The target is a glyoxalase/fosfomycin resistance/dioxygenase domain-containing protein from an Actinomycetota bacterium.

Target sequence: MFKKLIPNLMVEDVNYTVDYYENILGCFELIATDPREGKFDWAMMRSEEADIMFQSRESLCGVIPDFKNKKIGATLVIYIEVDNVEELYNLIKNKVDIIKELNTTSYGMKEFLVRDCNGYILVFAQ

Starting binder sequence: NEEEKIREFRKRKQPLYRELYEENRKAFRVFIKADRKSIKEGISLEEAVEEVLKEYKDKLSKEEIELVLKYLEKFLELEKFLQ

Predicted structure:
Amino acid sequence: MFKKLIPNLMVEDVNYTVDYYENILGCFELIATDPREGKFDWAMMRSEEADIMFQSRESLCGVIPDFKNKKIGATLVIYIEVDNVEELYNLIKNKVDIIKELNTTSYGMKEFLVRDCNGYILVFAQ
Amino acid sequence: NEEEKIREFRKRKQPLYRELYEENRKAFRVFIKADRKSIKEGISLEEAVEEVLKEYKDKLSKEEIELVLKYLEKFLELEKFLQ
């Protein structure tokens, strides 16, 4: 049986991405890196039950050559369920690239959309 | 209009965070802590920076403190420009 699904996102600068997710977005904590100090090739972050990984282009392409010339940012969207979407929005709205302001969808979800520091689209919803 | 002023403010403000990060990661983290404190407590950014710098005074170099204050000034100038 499948146990856990963890996205691994290709990024240019793992160290900045970690600080963006930890400090700009908040809520994510750094769990592991490789190497342990200095310039990271890979990092894993966690917010409660949500895990995400980031890997540098150089490191990822060394393992999966198919990524060599791929554009960072994908045709996927990362949907993140949160406890208080309005509070999060107010804390971060002036520090991030807002794609869509806080709104209530036709099916009753409160959400907003952010383009992260690498161009990945995040939906925060409650 | 007011909505457009807010978008322009955000547009000009966002690169400053990355610039500060590139100059000094510790100053960046302290500045962001002050920014979040300002929002959470409903106090000015100036007041929040003053409080956070006092709390971290023994943990920050003179250069790091100067960078936090430099970026506070950049943010305050941006607010005046957009008003």

All structures and outcomes here are computed, so any statement about binding is a prediction that no experiment has tested.

The first design introduces R18→T in helix 1 of the binder, where the arginine forms a salt bridge with target D13 and rests against Y16. The calculation strongly disfavors it, and no reliable binding pose emerges. A short, neutral threonine presumably supplies neither the reach nor the charge of arginine. The starting sequence remains the template for further substitutions.

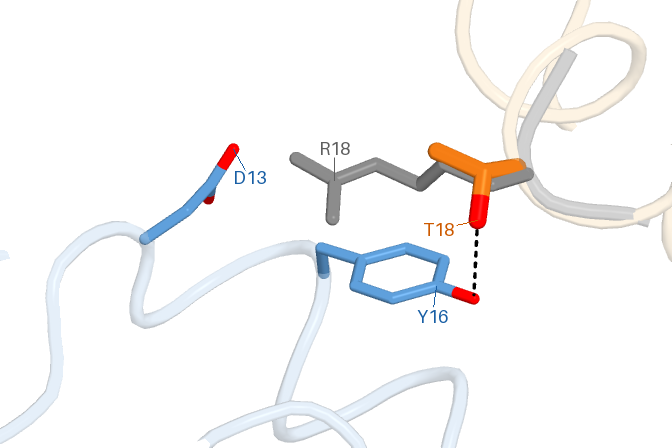
Binder R18→T beside target D13 and Y16, with the old side chain in gray, the new one in orange and target residues in blue. Here and below, any dashes link polar atoms that lie close in one sampled model; a bond that most other predictions lack is treated as absent in the text.

K13→M, also in helix 1, replaces a lysine that only grazes target N94. This design ranks better and becomes the template. Methionine makes no lasting contact with the target, but neighboring binder Q14 gains a hydrogen bond to the backbone of target D97. The benefit may be indirect, perhaps because methionine suits a helix and removes a positive charge near a lysine-rich target loop.

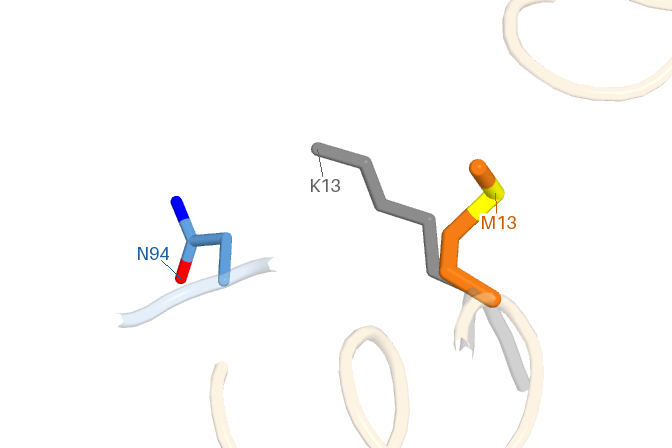
Binder K13→M with target N94.

In helix 2, D35→Y replaces an aspartate that forms a salt bridge with target K95. The ranking is essentially unchanged, and the template is kept. Tyrosine lies against target N94 and K95 and hydrogen bonds to the N94 backbone. Binder R10 and F28 gain packing, while R10 loses its hydrogen bond to N94 and binder Q14 trades its bonds to the target's V96 and D97 backbone for one to K95. These changes appear to cancel.

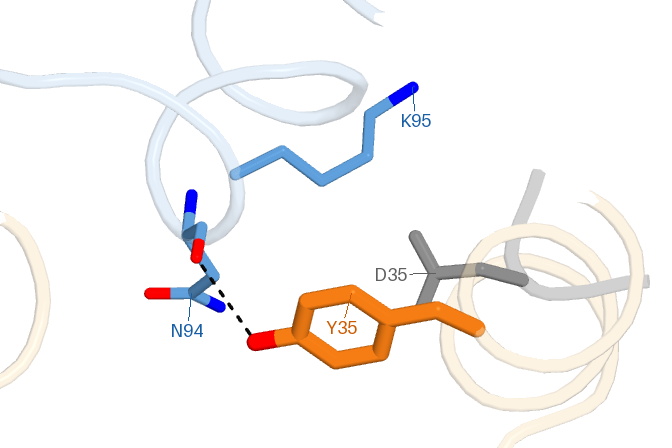
Binder D35→Y with target N94 and K95.

Binder R25, in helix 2, has only a glancing contact with target N15 and is the site of R25→M. Predicted affinity is lower. Methionine brushes target D19 instead, and such faint contacts do not explain the result, although a polar residue may suit this margin of the interface better.

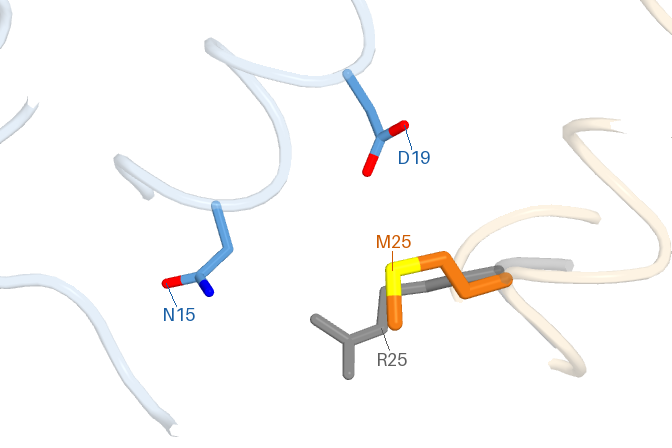
Binder R25→M with target N15 and D19.

R10→Y alters a helix 1 arginine that forms a salt bridge with target E101, hydrogen bonds to N94 and the K93 backbone, and packs against both K93 and N94. The result is a large predicted loss. Tyrosine settles against target K95, V96 and D97 without those polar interactions, and binder Q14 loses its hold on V96 and D97. New packing by binder E3, I6 and R36 apparently cannot make up for this.

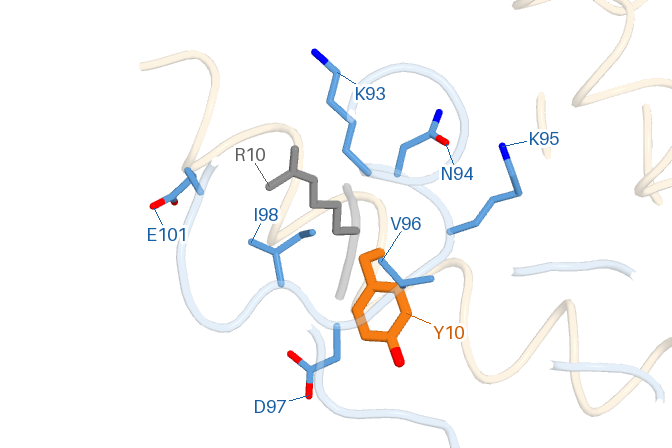
Binder R10→Y beside the target loop from K93 to I98 and nearby E101.

The next design, R10→N, replaces the same arginine, with its links to target K93, N94 and E101. It ranks far worse than the template. Asparagine hydrogen bonds to the backbone of target K93 and V96 and touches N94 and V96, while binder R7 takes over the pairing with E101. Binder Q14 again loses its bonds to V96 and D97. Hydrogen bonding alone seems insufficient at position 10, where length and charge probably matter together.

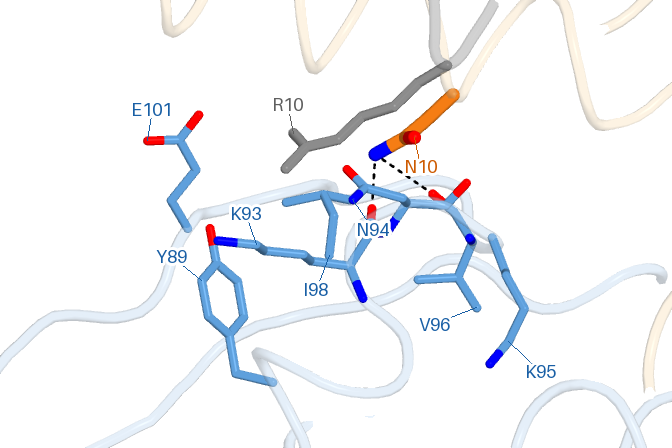
Binder R10→N with target residues including K93, N94, V96 and E101.

I39→F enlarges a helix 2 side chain that sits against target L91. It is expected to hurt binding considerably. Phenylalanine touches both target N90 and L91, but binder K40 loses contact with L91, and binder R36, which now meets L91, comes close to the like charge of target K95. The ring may be too bulky for this patch, unsettling its neighbors.

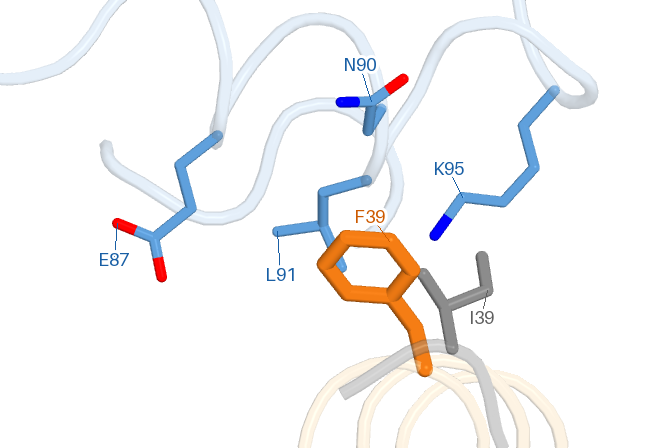
Binder I39→F with target E87, N90, L91 and K95.

In helix 1, Q14→I replaces a glutamine that packs against target V96 and D97 and hydrogen bonds to the backbone of both. The calculation strongly favors this design, which becomes the template and carries M13 forward with I14. Isoleucine gives up the hydrogen bonds but lies along target K95, V96 and D97. Binder R10 gains contact with target I98, while losing its packing on K93 and its bond to N94. A compact nonpolar group probably covers this loop better than a flexible amide, whose hydrogen bonds must compete with water.

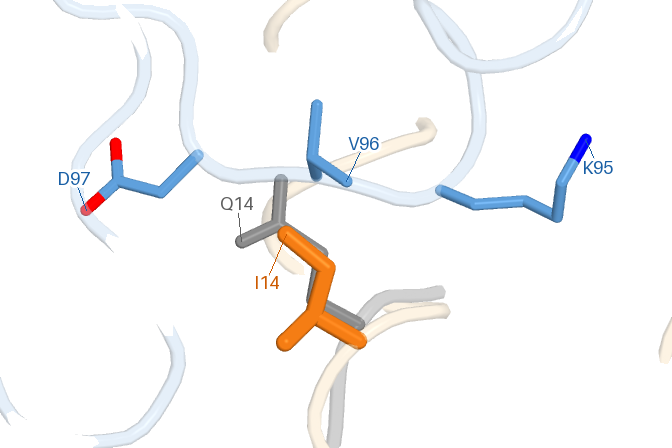
Binder Q14→I with target K95, V96 and D97.

One helical turn along, Y17→N removes a binder ring that leans on target K95. The design ranks worse. Asparagine only skims target I24 and K95, and binder F28 loses contact with target Y16. The broad ring likely covers the hydrocarbon part of the lysine in a way that a small amide cannot.

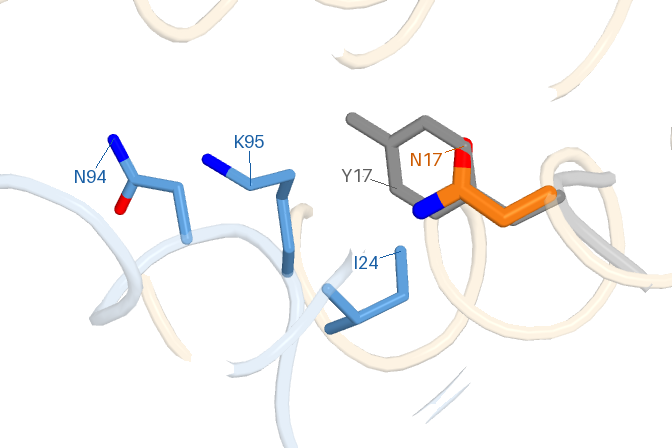
Binder Y17→N with target I24, N94 and K95.

D35→Y is now made on the template containing I14, where the binder aspartate both packs against target K95 and forms a salt bridge with it. This time predicted affinity is much lower. Tyrosine still touches K95 and hydrogen bonds to target N94, but binder R36 loses its bond to the backbone of target I24 and approaches the positive charge of K95. Possibly the interface around I14 is less able to adjust to a large, neutral ring. A substitution tolerated in one template need not be tolerated in another.

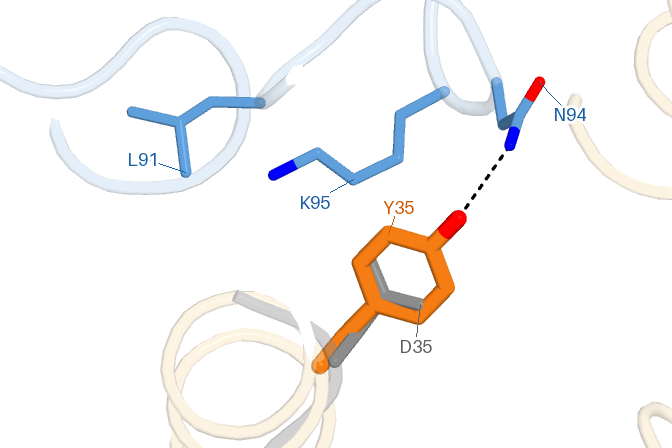
Binder D35→Y with target L91, N94 and K95.

With R18→W, an indole replaces the binder arginine that pairs with target D13 and contacts Y16. The design is heavily disfavored by the calculation. Tryptophan touches target Y16, Y20 and I24, but the salt bridge is gone. Binder Y21 exchanges its bonds to the target's N15 and Y16 backbone for one to D19, and binder I14 loses contact with D97. The added surface does not seem to repay the lost charge pair and the disturbed neighbors.

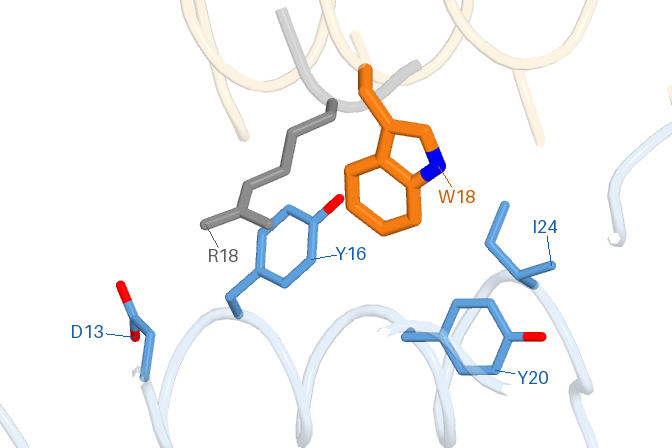
Binder R18→W with target D13, Y16, Y20 and I24.

L16→M changes a binder residue in helix 1 that has no persistent contact with the target. The calculation is indifferent, so the template stands. Methionine likewise stays clear of the target, as is reasonable for an exchange of similar side chains outside the interface. New contacts of binder R25 with target D19 and binder F28 with target N23 bring no evident benefit.

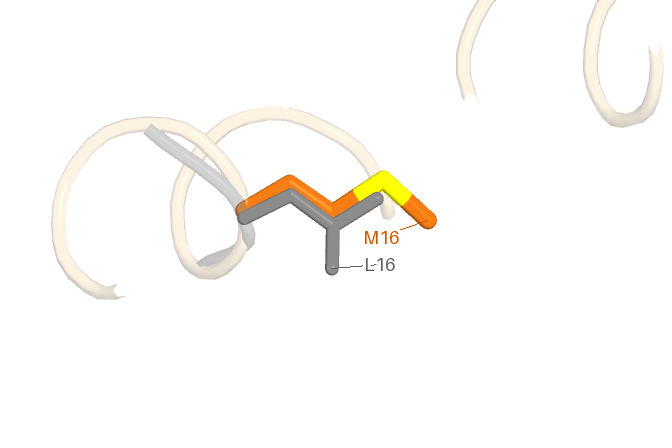
Binder L16→M, with no target residue near enough to be shown.

D35→E lengthens the acidic binder side chain that packs against and pairs with target K95. It ranks about level with the template and is not adopted. Glutamate keeps the packing but not the salt bridge, and binder R36 again loses its bond to the target I24 backbone. Neither interaction therefore looks indispensable, though retaining a negative charge between binder R36 and target K95 may be why glutamate is tolerated here.

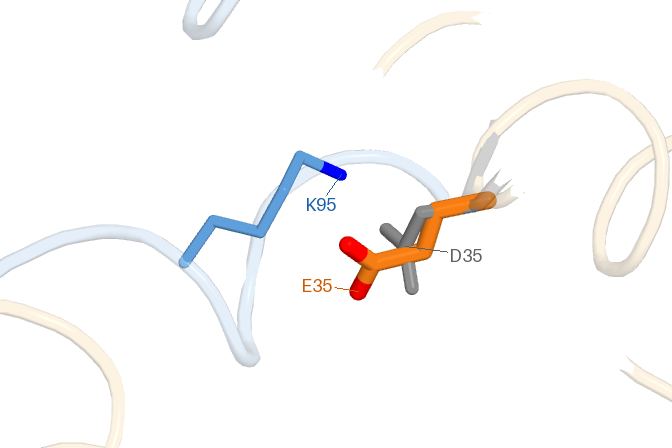
Binder D35→E with target K95.

R18→Y puts a phenol in place of the binder arginine that spans target D13 and Y16. The outcome is a predicted loss. Tyrosine preserves the Y16 contact but cannot form the salt bridge, and a new pairing of binder R7 with target E101 does not compensate. All three replacements at position 18 lack a positive charge, which suggests that the pairing with D13 is important.

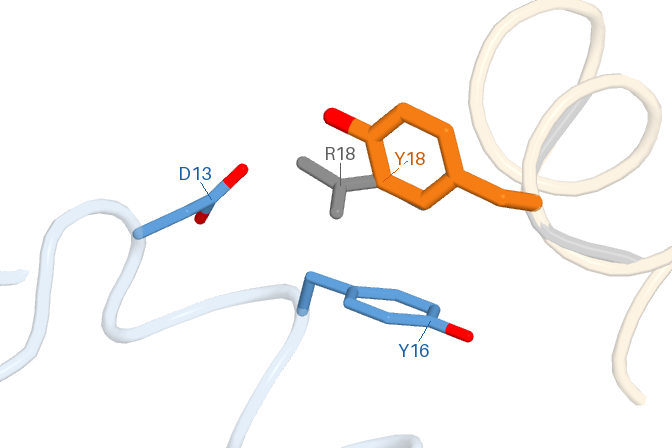
Binder R18→Y with target D13 and Y16.

F9→Y adds a hydroxyl to a helix 1 ring that, in this template, rests on target N94. The substitution is expected to hurt. Tyrosine keeps that contact, while binder Y17 gains packing on target I24 and binder I32 loses it. The cause is unclear from these shifts, although the hydroxyl finds no hydrogen-bonding partner on the target.

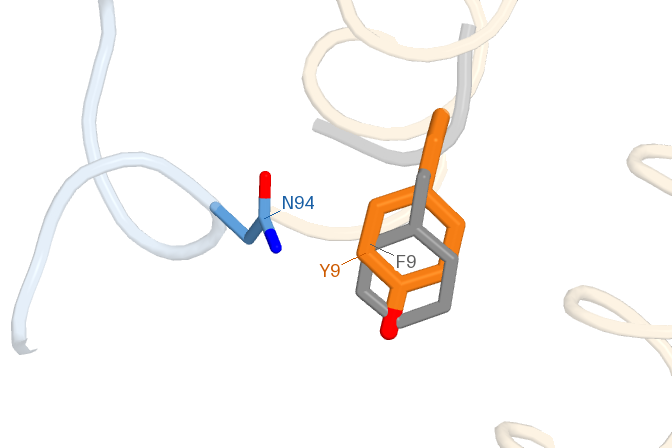
Binder F9→Y with target N94.

I14→L exchanges the binder isoleucine lying along target K95, V96 and D97 for its isomer. The calculation disfavors it. Leucine touches the same residues, so the contacts alone offer no explanation. Isoleucine branches closer to the backbone and may fit the contour of the loop more closely.

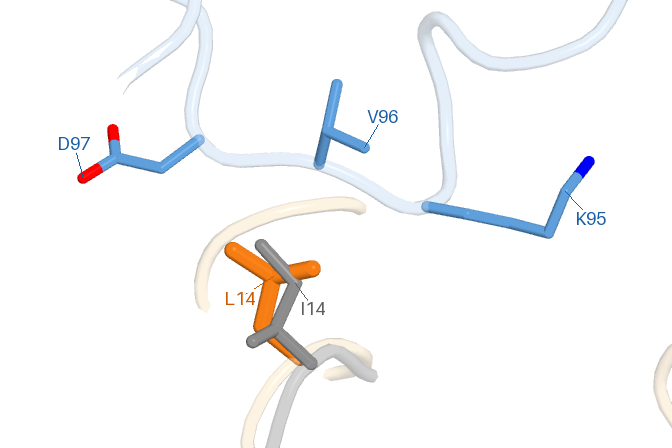
Binder I14→L with target K95, V96 and D97.

F9→T substitutes a small polar residue for the binder ring next to target N94. This design ranks below the template. Threonine has no stable target contact, and farther away binder Y21 loses its bond to the target N15 backbone and binder F28 its contact with target Y16. Taken with the tyrosine result, this suggests that position 9 prefers a large, wholly nonpolar side chain.

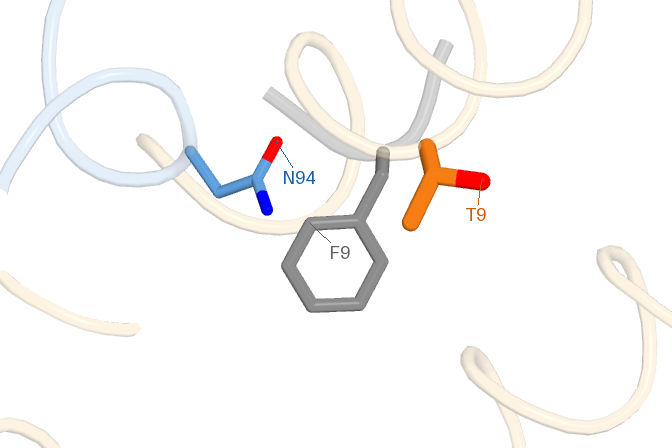
Binder F9→T with target N94.

R10→L replaces the binder arginine, which now packs against target N94 and I98 while retaining its K93 backbone bond and E101 salt bridge. Predicted affinity is far lower. Leucine keeps only the N94 contact, and binder I14 loses touch with target K95. As with tyrosine and asparagine, the likely problem is that the replacement cannot link the loop backbone to E101.

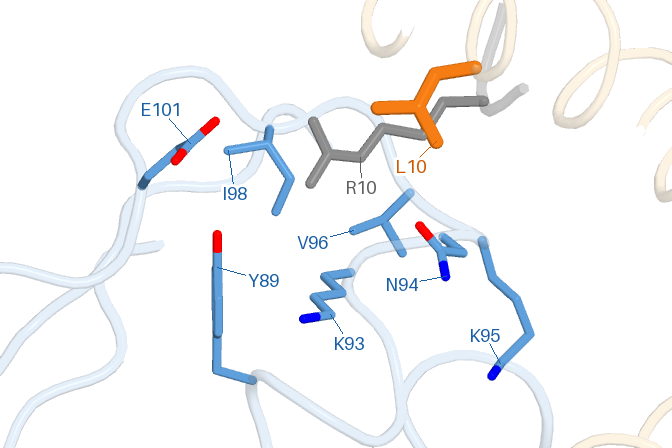
Binder R10→L with target residues including K93, N94, I98 and E101.

R25→Q removes the charge from a helix 2 residue that now packs against target N15. There is no appreciable predicted gain or loss, and the template is retained. Glutamine makes no consistent target contact, so the arginine's charge and packing seem dispensable. Methionine's poorer showing may reflect a preference for polarity, though it was made on an earlier template.

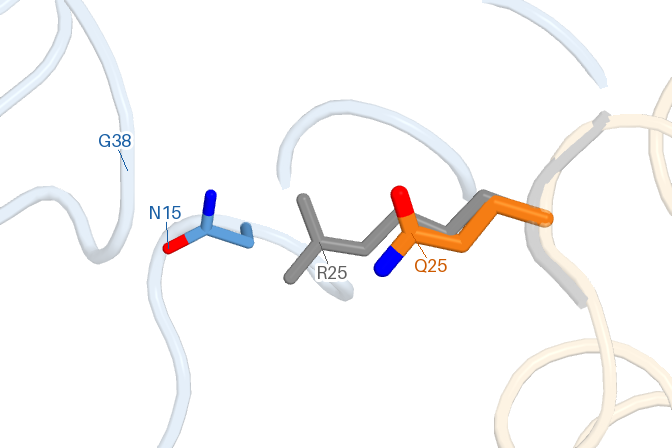
Binder R25→Q with target N15 and G38.

The best design overall carries K13→M + Q14→I. It ranks far better than the starting binder, and its interface is predicted with confidence.

Final binder sequence: NEEEKIREFRKRMIPLYRELYEENRKAFRVFIKADRKSIKEGISLEEAVEEVLKEYKDKLSKEEIELVLKYLEKFLELEKFLQ

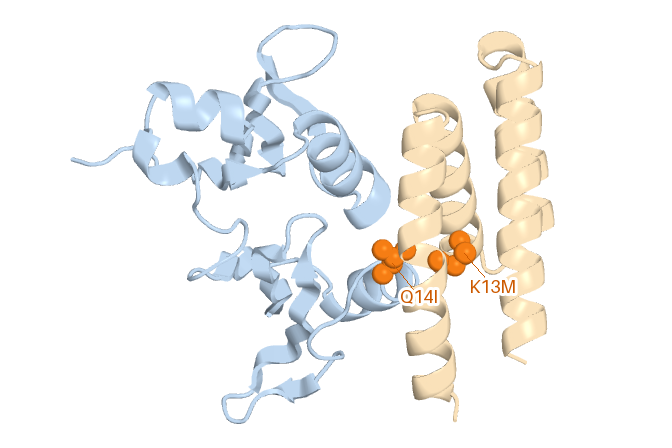
The final complex, with the target in pale blue, the binder in pale orange and the side chains that differ from the start as orange spheres.

Against this target, the predictions favor an arginine at binder position 10, reaching E101 and the K93 backbone, and another at position 18, pairing with D13 beside Y16. Between them, the target loop from K95 to D97 is best met by isoleucine at position 14, in preference to glutamine or leucine. Binder F9 against target N94 and Y17 against K95 both rank above their replacements, and methionine is favored over lysine at position 13 despite making no steady contact. Binder Y21, F28, R29 and I32 contact the target helix from N15 to I24 in the model, but their preferences are untested.

In binder helix 2, the predictions favor isoleucine at position 39 against target L91 and an acidic residue at position 35 near K95, while position 25 accepts arginine or glutamine. They argue against neutral replacements at positions 10 and 18, smaller polar residues at 9 and 17, and aromatic rings at 39 or, with I14 present, at 35, even where those rings add contacts.